Designing a nanobody against the ribonuclease P protein component

A tryptophan at the very end of the target chain is the landmark of this binding site, offering a broad aromatic face beside a short stretch of helix and loop. The target is the protein component of ribonuclease P from a candidate-phyla bacterium, and the binder is a nanobody. Every structure here is computed, and every effect on binding comes from a model's assessment of the interface, with nothing measured.

Target sequence: MLPRENRLSAEFDFRRLKRDGQRYGTPFFNLFLLSNQKDPVRFGFVVSTHVSKLATRRNRLKRILRAQIEEFLPAIRGGTWGAFWVREPALGANSQVLRQAVEQTLKRAGVLW

Starting nanobody sequence: QVQLQESGGGLVQAGGSLRLSCAASGSISGIAVGGWYRQAPGKEREFVAAIASTGYRNYADSVKGRFTISRDNAKNTVYLQMNSLKPEDTAVYYCAVPLDVNTNKEYWGQGTQVTVSS

Backbone model:
């Protein structure tokens, strides 16, 4: 479970990430990243009703992505804040496909040790 | 301050094996992530492998299947088992650990020479 101190929750911070962050896109999500932010590393997850109208499905996707970020967390470079905007194809992807997409995106962004 | 001591380097024939150790000491209570980098003469330092306390491991493509990174938390030590060594693996190998969890500041060892003869 991703620790509370590593969660991005403020609406202002999500807007700042989307406005100013570097965007990394995949079929399953867009990841926005900012460097040189305050410790600790923080991640947020956005799944809109356009992805699914069912709250249980949206919450399942958030849980999967949080667990994947938690696995990578000690290896994520300091000063990193990020947020995932999840896309509809993520509903049909198994967790290992999502994990590979997350890992490769973090590596591509240069934030993974 | 944290100090890193690499050991286990040396001269080995192609196809041989070496095990590198990186022991962390000083004002550190544990290693959240530890990694190995290498630098051949005239080249940029490059990533080799990393291991996180959660069990996450990452390897450069050039070493996958031949190198295995591991850790011993009781000893604050990270290991790199290098099998099937090639002359292209010849480099100074450095270990690095971050100052703290999720930081962009890290400590580096002084390096250990690995030389693989053909």
């Amino acid at each position: 479970m991703l620790p509370r101190e590593n969660r991005l929750s403020a609406e202002f911070d999500f807007r700042r990430l989307k406005r100013d962050g570097q965007r990394y896109g995949t079929p399953f999500f867009n990841l926005f990243l900012l460097s040189n932010q305050k410790d600790p590393v923080r991640f947020g997850f956005v799944v809109s009703t356009h992805v699914s109208k069912l709250a249980t499905r949206r919450n399942r996707l958030k849980r999967i992505l949080r667990a994947q970020i938690e696995e990578f967390l000690p290896a994520i470079r300091g000063g990193t804040w990020g947020a995932f905007w999840v896309r509809e194809p993520a509903l049909g992807a198994n967790s290992q496909v999502l994990r590979q997409a997350v890992e490769q995106t973090l590596k591509r962004a240069g934030v993974l040790w | 301050q944290v100090q890193l001591q690499e050991s286990g380097g040396g001269l080995v024939q192609a196809g041989g094996s070496l095990r590198l150790s990186c022991a962390a000491s000083g004002s550190i209570s544990g290693i959240a992530v530890g990694g190995w980098y290498r630098q051949a003469p005239g080249k940029e330092r490059e990533f080799v492998a990393a291991i996180a306390s959660t069990g996450y491991r990452n390897y450069a493509d050039s070493v996958k299947g031949r190198f295995t990174i591991s850790r011993d938390n009781a000893k604050n030590t990270v290991y790199l088992q290098m099998n099937s060594l090639k002359p292209e693996d010849t480099a100074v190998y450095y270990c690095a650990v971050p100052l703290d969890v999720n930081t962009n500041k890290e400590y580096w060892g002084q390096g250990t020479q690995v030389t693989v003869s053909s």

Numbering runs sequentially along each chain, without an antibody scheme. The tryptophan is target W113, and the neighbouring stretch runs from E70 to G78. Mutations are always in the nanobody. Each trial is compared with the reference, the best design so far, which begins as the starting nanobody.

Trial 1. What happens with Y56H and T103Y? Y56 in CDR2 rests against target F72, A75, E103 and L112 and hydrogen bonds to E103. T103 in CDR3 forms a backbone-to-backbone hydrogen bond with target G78.

Prediction: The modelled interaction gets much weaker, with no dependable pose from which to read new contacts. Histidine may cover the hydrophobic patch poorly, or tyrosine may crowd the CDR3 loop.

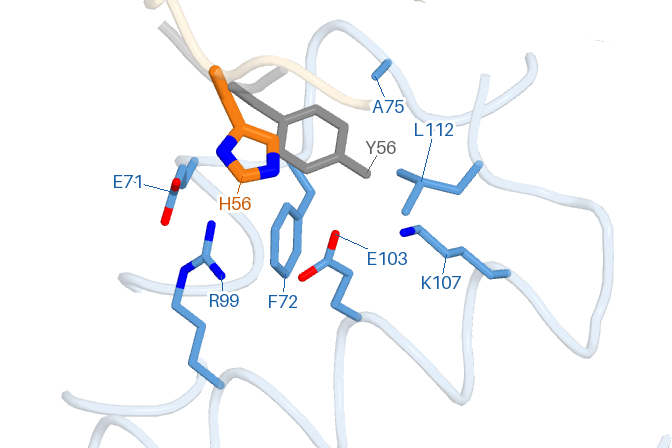
Y56H near target F72, A75, E103 and L112, overlaid on the reference pose, with the old side chain gray, the new one orange and target residues blue. Here and below, any dashes link polar atoms that lie close in one sampled model; only those that persist from model to model count as bonds in the text.

Trial 2. How do N58L and N102S fare? N58 in CDR2 hydrogen bonds to target K107 and the W113 backbone. N102 in CDR3 touches target V41 and hydrogen bonds to the backbone of L73 and I76.

Prediction: The variant scores far below the reference and cannot be placed reliably. Leucine's side chain cannot hydrogen bond, and serine may be too short to replace asparagine.

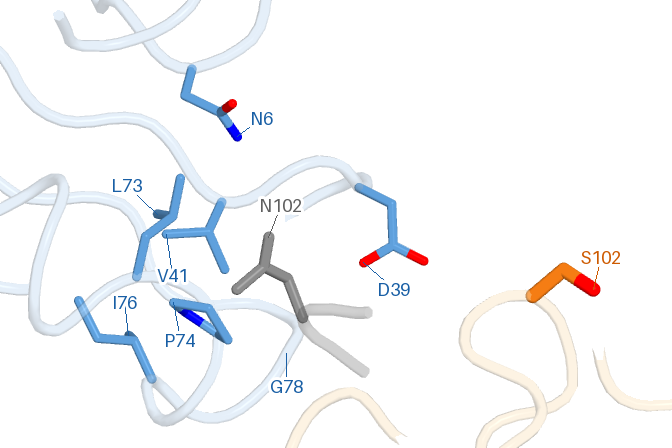
N102S overlaid on the reference pose, near target V41, L73 and I76.

Trial 3. What if N102S is paired with N58Q? Again, the mutations replace the asparagines that bond to target K107 and W113 (N58) and to L73 and I76 (N102).

Prediction: This pair also underperforms badly in silico, with an uncertain pose. Glutamine keeps the amide but may overreach, or the shared N102S may explain both results.

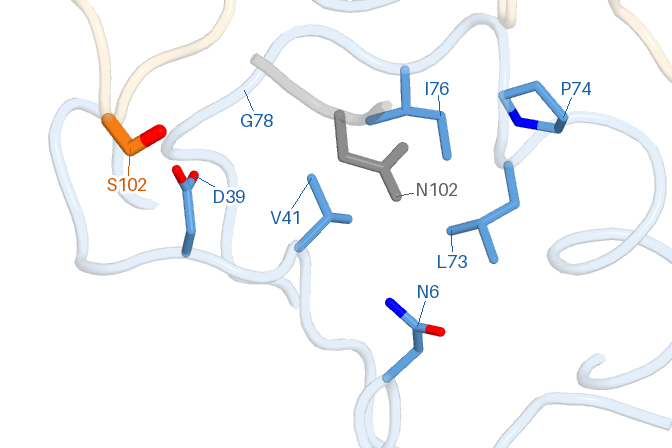
N102S with target V41, L73 and I76, superimposed on the reference pose.

Trial 4. What do G35S and T103F do? G35 in CDR1 only grazes target W113, while T103 pairs with the backbone of target G78.

Prediction: They are predicted to diminish binding sharply, leaving no trustworthy pose. Even a small side chain at 35 might crowd the tryptophan, and a ring at 103 might distort CDR3, as suspected in trial 1.

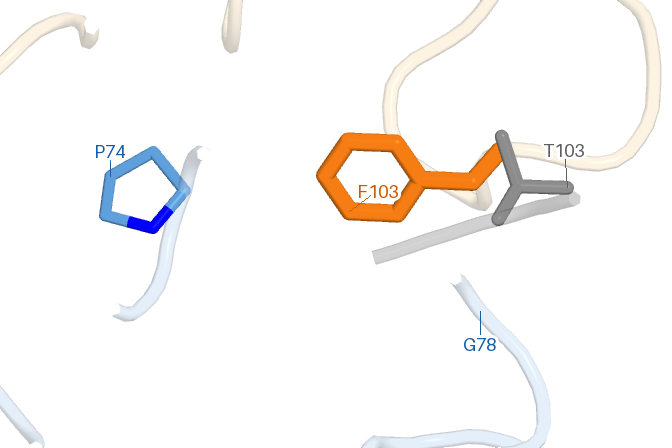
T103F overlaid on the reference pose, beside target P74 and G78.

Trial 5. How does the design respond to S53Y and V97L? S53 in CDR2 brushes target P74, and V97 in CDR3 brushes target W113.

Prediction: The variant is far inferior by the score, and its placement is unclear. Such slight original contacts do not explain the loss, although larger side chains could disturb either loop.

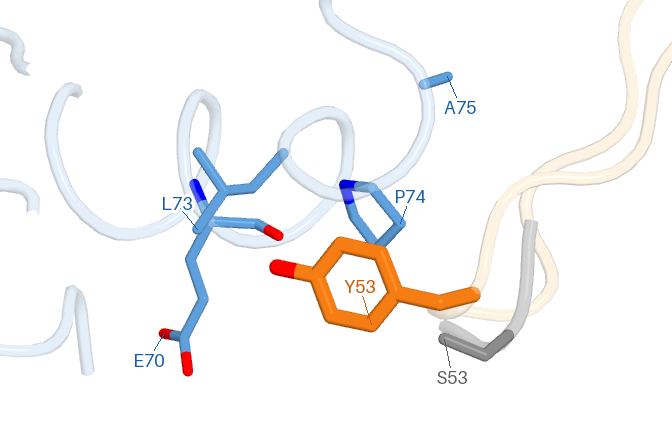
S53Y near target E70, L73, P74 and A75, shown on the reference pose.

Trial 6. What follows from S53P and E106D? S53 has only its light contact with target P74. E106 in CDR3 forms a salt bridge with target R77 and lies against W113.

Prediction: The score falls far below the reference, with no settled pose. Aspartate keeps the charge but may not reach the arginine, and proline may constrain CDR2 unfavorably.

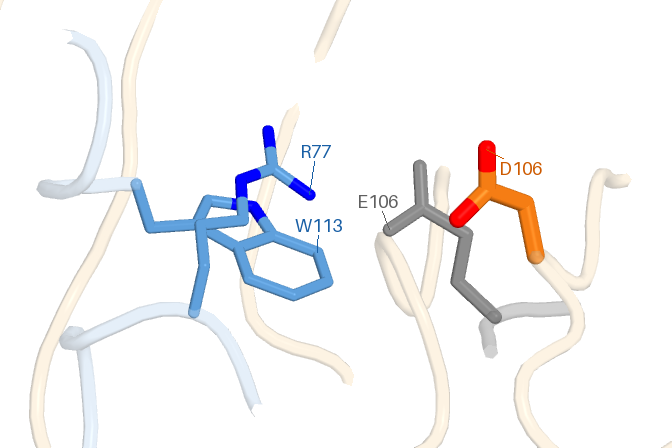
E106D with target R77 and W113, overlaid on the reference pose.

Trial 7. What is the effect of S53T and Y56W? S53 skims target P74, while Y56 covers target F72, A75 and L112 and bonds to E103.

Prediction: Modelled binding gets much weaker, and no reliable pose emerges. Tryptophan is aromatic but bulkier and lacks the hydroxyl, so it may fit poorly. A contribution from S53T cannot be excluded.

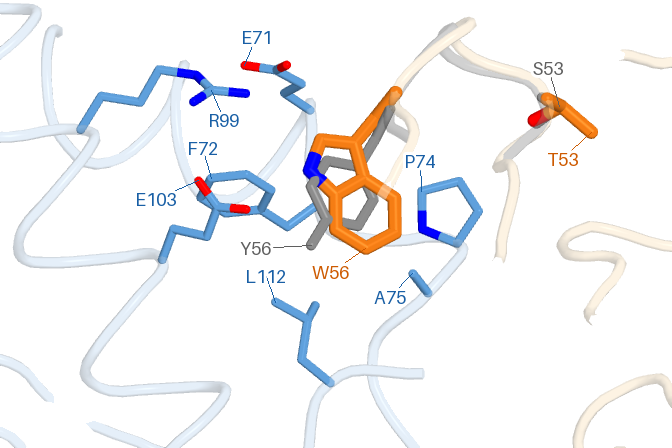
Y56W and S53T on the reference pose, near target F72, P74, A75 and E103.

Trial 8. How do V33I and Y56H compare with the reference? V33 in CDR1 nestles against target P74, A75 and W113, and Y56 occupies the adjoining patch around target F72 and E103.

Prediction: They score far below it, without a credible pose. Y56H has now done poorly with different partners, which casts suspicion on it, though isoleucine could also overfill the space at 33.

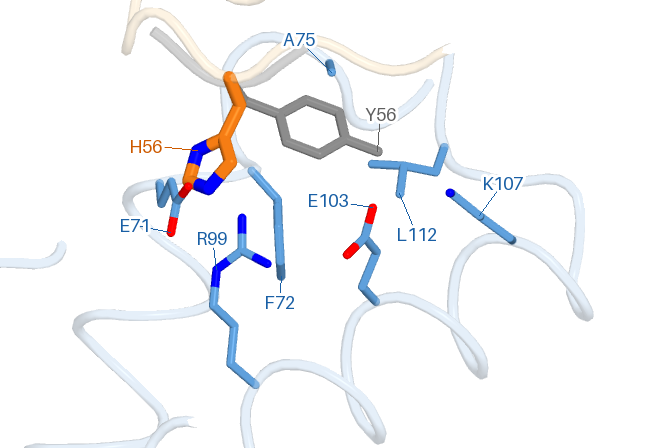
Y56H superimposed on the reference pose, with target F72, A75, E103 and L112.

Trial 9. What comes of G35Y and N102L? G35 sits at the edge of target W113, and N102 bonds to the backbone of target L73 and I76.

Prediction: The variant underperforms heavily in silico, and its binding mode is unresolved. A tyrosine may not fit where glycine stood, and leucine offers the target backbone no polar partner.

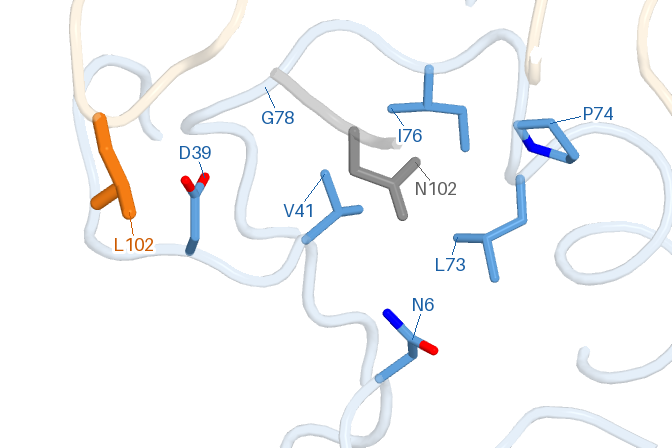
N102L overlaid on the reference pose, near target V41, L73 and I76.

Trial 10. What about V33I with E106R? V33 contacts target P74, A75 and W113, and E106 pairs with target R77.

Prediction: A large loss of binding is predicted, with no dependable pose. Reversing the charge would set arginine against arginine, a plausible cause, but V33I is not tested separately.

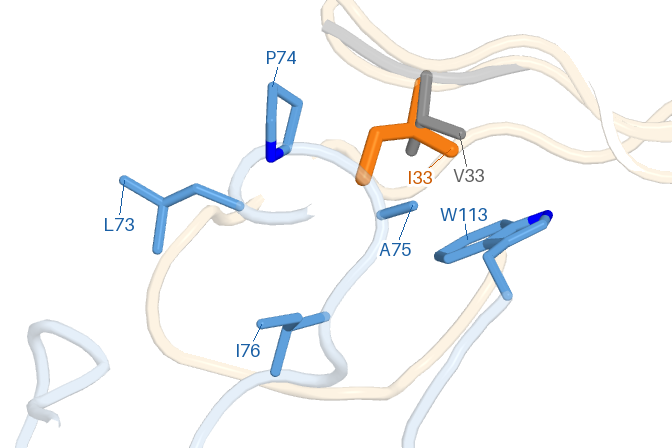
V33I near target P74, A75 and W113, shown on the reference pose.

Trial 11. How do Y56F and N102S perform together? Y56 hydrogen bonds to target E103 alongside its ring contacts, and N102 bonds to the backbone of target L73 and I76.

Prediction: The pair is far inferior by the score, and the pose is uncertain. Phenylalanine keeps the ring but drops the hydroxyl, so hydrogen bonds may be lost at both positions.

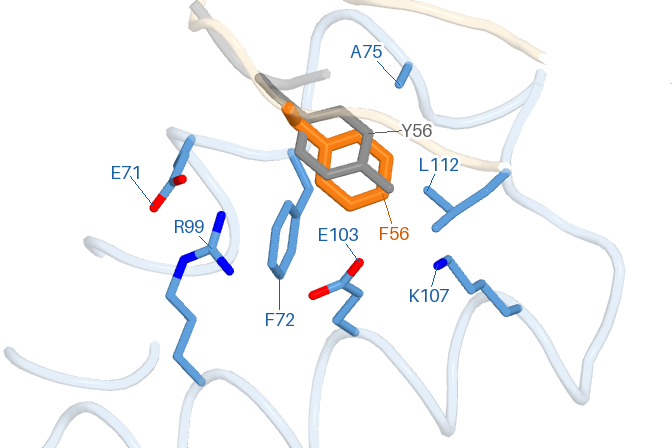
Y56F with target F72, A75, E103 and L112.

Trial 12. What happens with N102Y and E106L? N102 touches target V41 and bonds to L73 and I76, while E106 meets target R77 and W113.

Prediction: The modelled interaction gets far weaker, and the nanobody has no clear placement. Leucine cannot form the salt bridge, and tyrosine may be too large for the asparagine's niche.

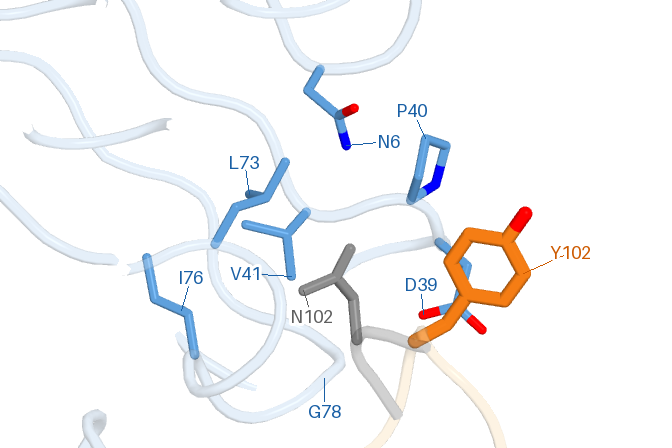
N102Y overlaid on the reference pose, near target V41, L73 and I76.

Trial 13. What do N104H and E106Q change? N104 in CDR3 lightly touches target N36 and G78, and E106 supplies the counter-charge to target R77.

Prediction: The variant scores far below the reference, again without a reliable pose. Glutamine preserves length but removes charge. Together with the other mutations at 106, this suggests that both matter, although each came with a second change.

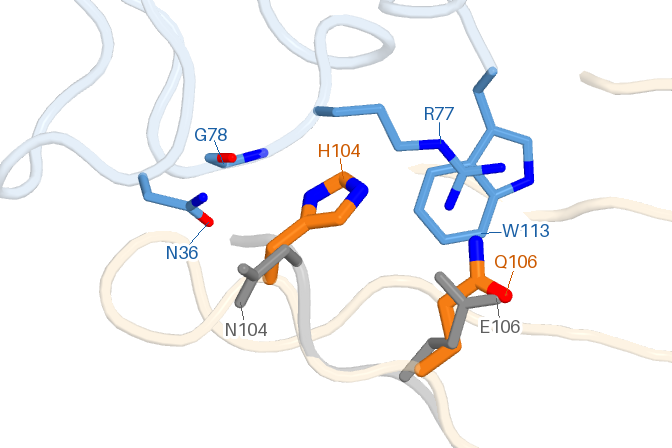
N104H and E106Q on the reference pose, with target N36, R77, G78 and W113.

Trial 14. How do T54S and P98R fare? T54 in CDR2 hydrogen bonds to the backbone of target E71 and leans on E71 and P74. P98 in CDR3 rests against target W113.

Prediction: The pair is predicted to boost binding greatly, and both mutations enter the new reference. S54 keeps the threonine's contacts. R98 still lies against W113 and adds hydrogen bonds to the backbone of target P74 and I76. Elsewhere in CDR3, V101 now meets target P74, N102 leaves target V41 and bonds to N6, and N104 makes a backbone hydrogen bond with target D39. Arginine is the likelier source of the gain, since its long side chain can line the tryptophan while its tip reaches backbone carbonyls. The trial does not isolate it, however.

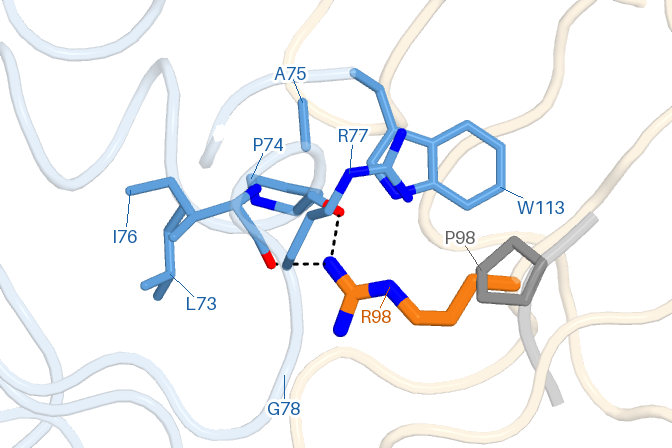
P98R with target P74, I76, R77 and W113.

Trial 15. What is the effect of S53G and Y56F on this reference? S53 grazes target P74, and Y56 covers target F72, A75 and L112 while bonding to E103.

Prediction: The variant underperforms by a wide margin in silico. F56 keeps the ring contacts but loses the hydrogen bond, and G53 still grazes P74. Nanobody S54 slips off target P74, while V101 gains contact with target L73. The missing hydroxyl probably matters, though glycine may also loosen CDR2.

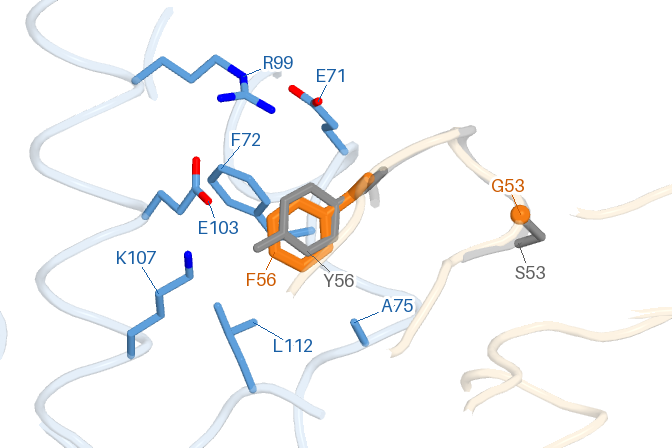
Y56F and S53G, with target F72, A75, E103 and L112.

Trial 16. What follows from S54A and V101I? S54 bonds to the backbone of target E71 and touches E71 and P74. V101 rests on target P74.

Prediction: The modelled interaction gets weaker. A54 retains only the P74 contact, while I101 reaches both target L73 and P74. Nanobody Y56 trades its bond to target E103 for one to the W113 backbone, and R98 no longer lies against W113. Losing the hydroxyl at 54 may let CDR2 shift.

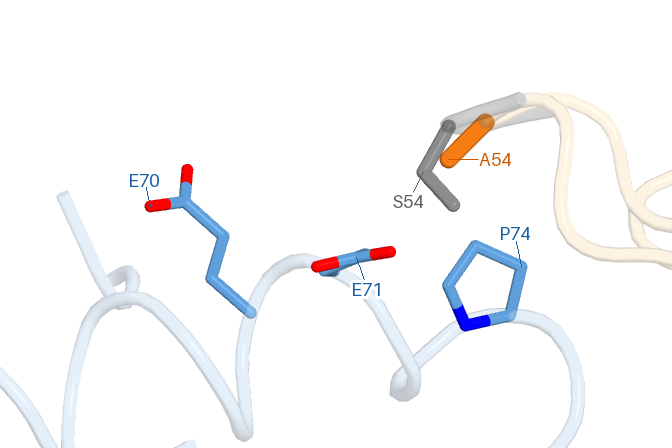
S54A near target E70, E71 and P74.

Trial 17. How does the design respond to A52M and Y56N? A52 in CDR2 sits against target P74, and Y56 spans the patch formed by target F72, A75, E103 and L112.

Prediction: It becomes far inferior by the score, with no trustworthy pose. Methionine may be too large for the alanine's place, and asparagine lacks the tyrosine's ring and reach.

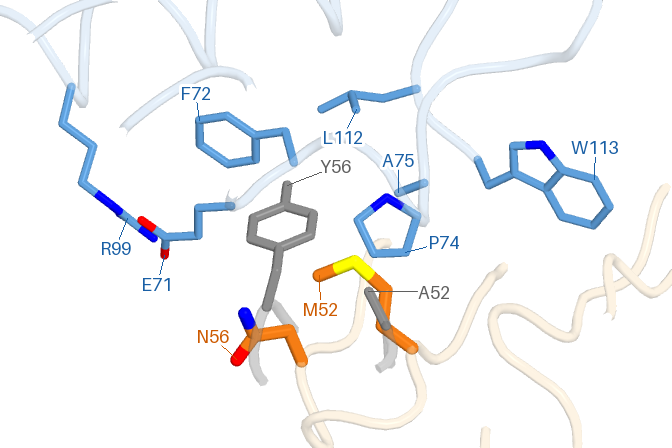
Y56N and A52M near target F72, P74, A75 and L112.

Trial 18. What do S54M and T103N do? S54 bonds to the backbone of target E71, while T103 in this reference only brushes target D39.

Prediction: The variant scores below the reference. M54 touches E71 and P74 without the hydrogen bond, and N103 still only brushes D39. Nanobody A32 gains contact with target P74, and Y56 with target K107. Y56 again swaps its E103 bond for one to the W113 backbone. The resemblance to trial 16 suggests that the hydroxyl at 54 helps position CDR2.

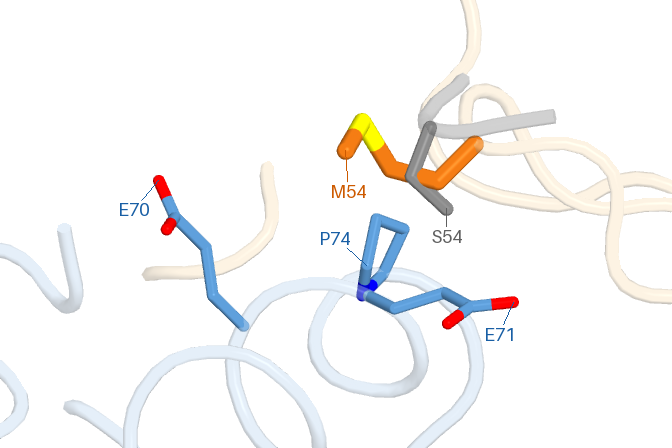
S54M near target E70, E71 and P74.

Trial 19. What happens with S54T and V101I? S54 bonds to the backbone of target E71 and touches E71 and P74, and V101 contacts target P74.

Prediction: The variant outperforms the reference in silico and replaces it. T54 keeps the serine's contacts, and I101 extends onto target L73 as well as P74. This design differs from that of trial 16 only at 54, so threonine is favored over alanine there, probably for its hydrogen bond. The gain over the reference could come from either mutation or both.

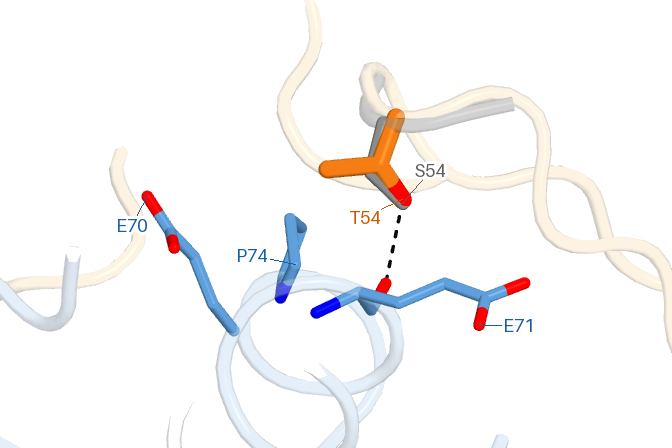
S54T near target E70, E71 and P74.

The design from trial 19 is the best overall, scoring far above the start with a confidently modelled interface. Position 54 is back to threonine, so only P98R and V101I distinguish it from the starting nanobody.

Final nanobody sequence: QVQLQESGGGLVQAGGSLRLSCAASGSISGIAVGGWYRQAPGKEREFVAAIASTGYRNYADSVKGRFTISRDNAKNTVYLQMNSLKPEDTAVYYCAVRLDINTNKEYWGQGTQVTVSS

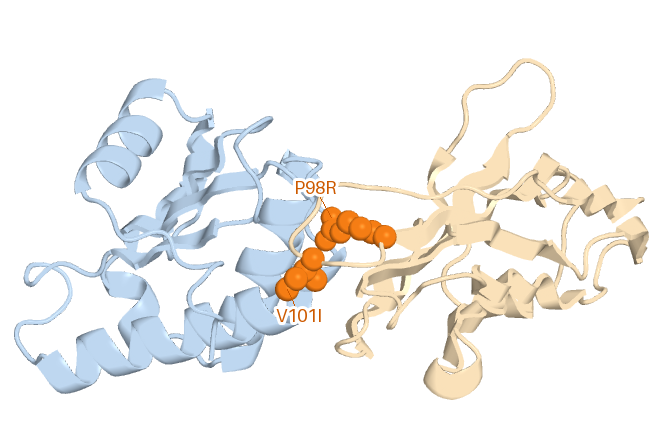
The whole final complex, with the target pale blue, the nanobody pale orange and the side chains that differ from the start as orange spheres.

The predictions favor a binder that surrounds target W113 and grips the neighbouring stretch from E71 to G78. Nanobody V33, F47, A50, A96, R98 and E106 enclose the tryptophan. Arginine at 98 also reaches the backbone of target P74 and I76, while hydrophobic isoleucine at 101 covers target L73 and P74.

Around this core, the predictions favor polar groups with the right reach. Position 54 suits a small hydroxyl side chain for the target E71 backbone, and 56 suits tyrosine, with a ring for target F72, A75 and L112 and a hydroxyl for E103. Asparagine at 58 serves target K107 and the W113 backbone, and asparagine at 102 bonds to target N6 in the final model. Glutamate at 106 pairs with target R77, assisted by a hydrogen bond from framework Y37.

The predictions argue against extra bulk at nanobody positions 33, 35, 52 and 53, aromatic rings at 103, removing the hydroxyl at 54, and replacing Y56, N58, N102 or E106. Because mutations come in pairs, most of these cautions apply to combinations and remain inferences for any single position.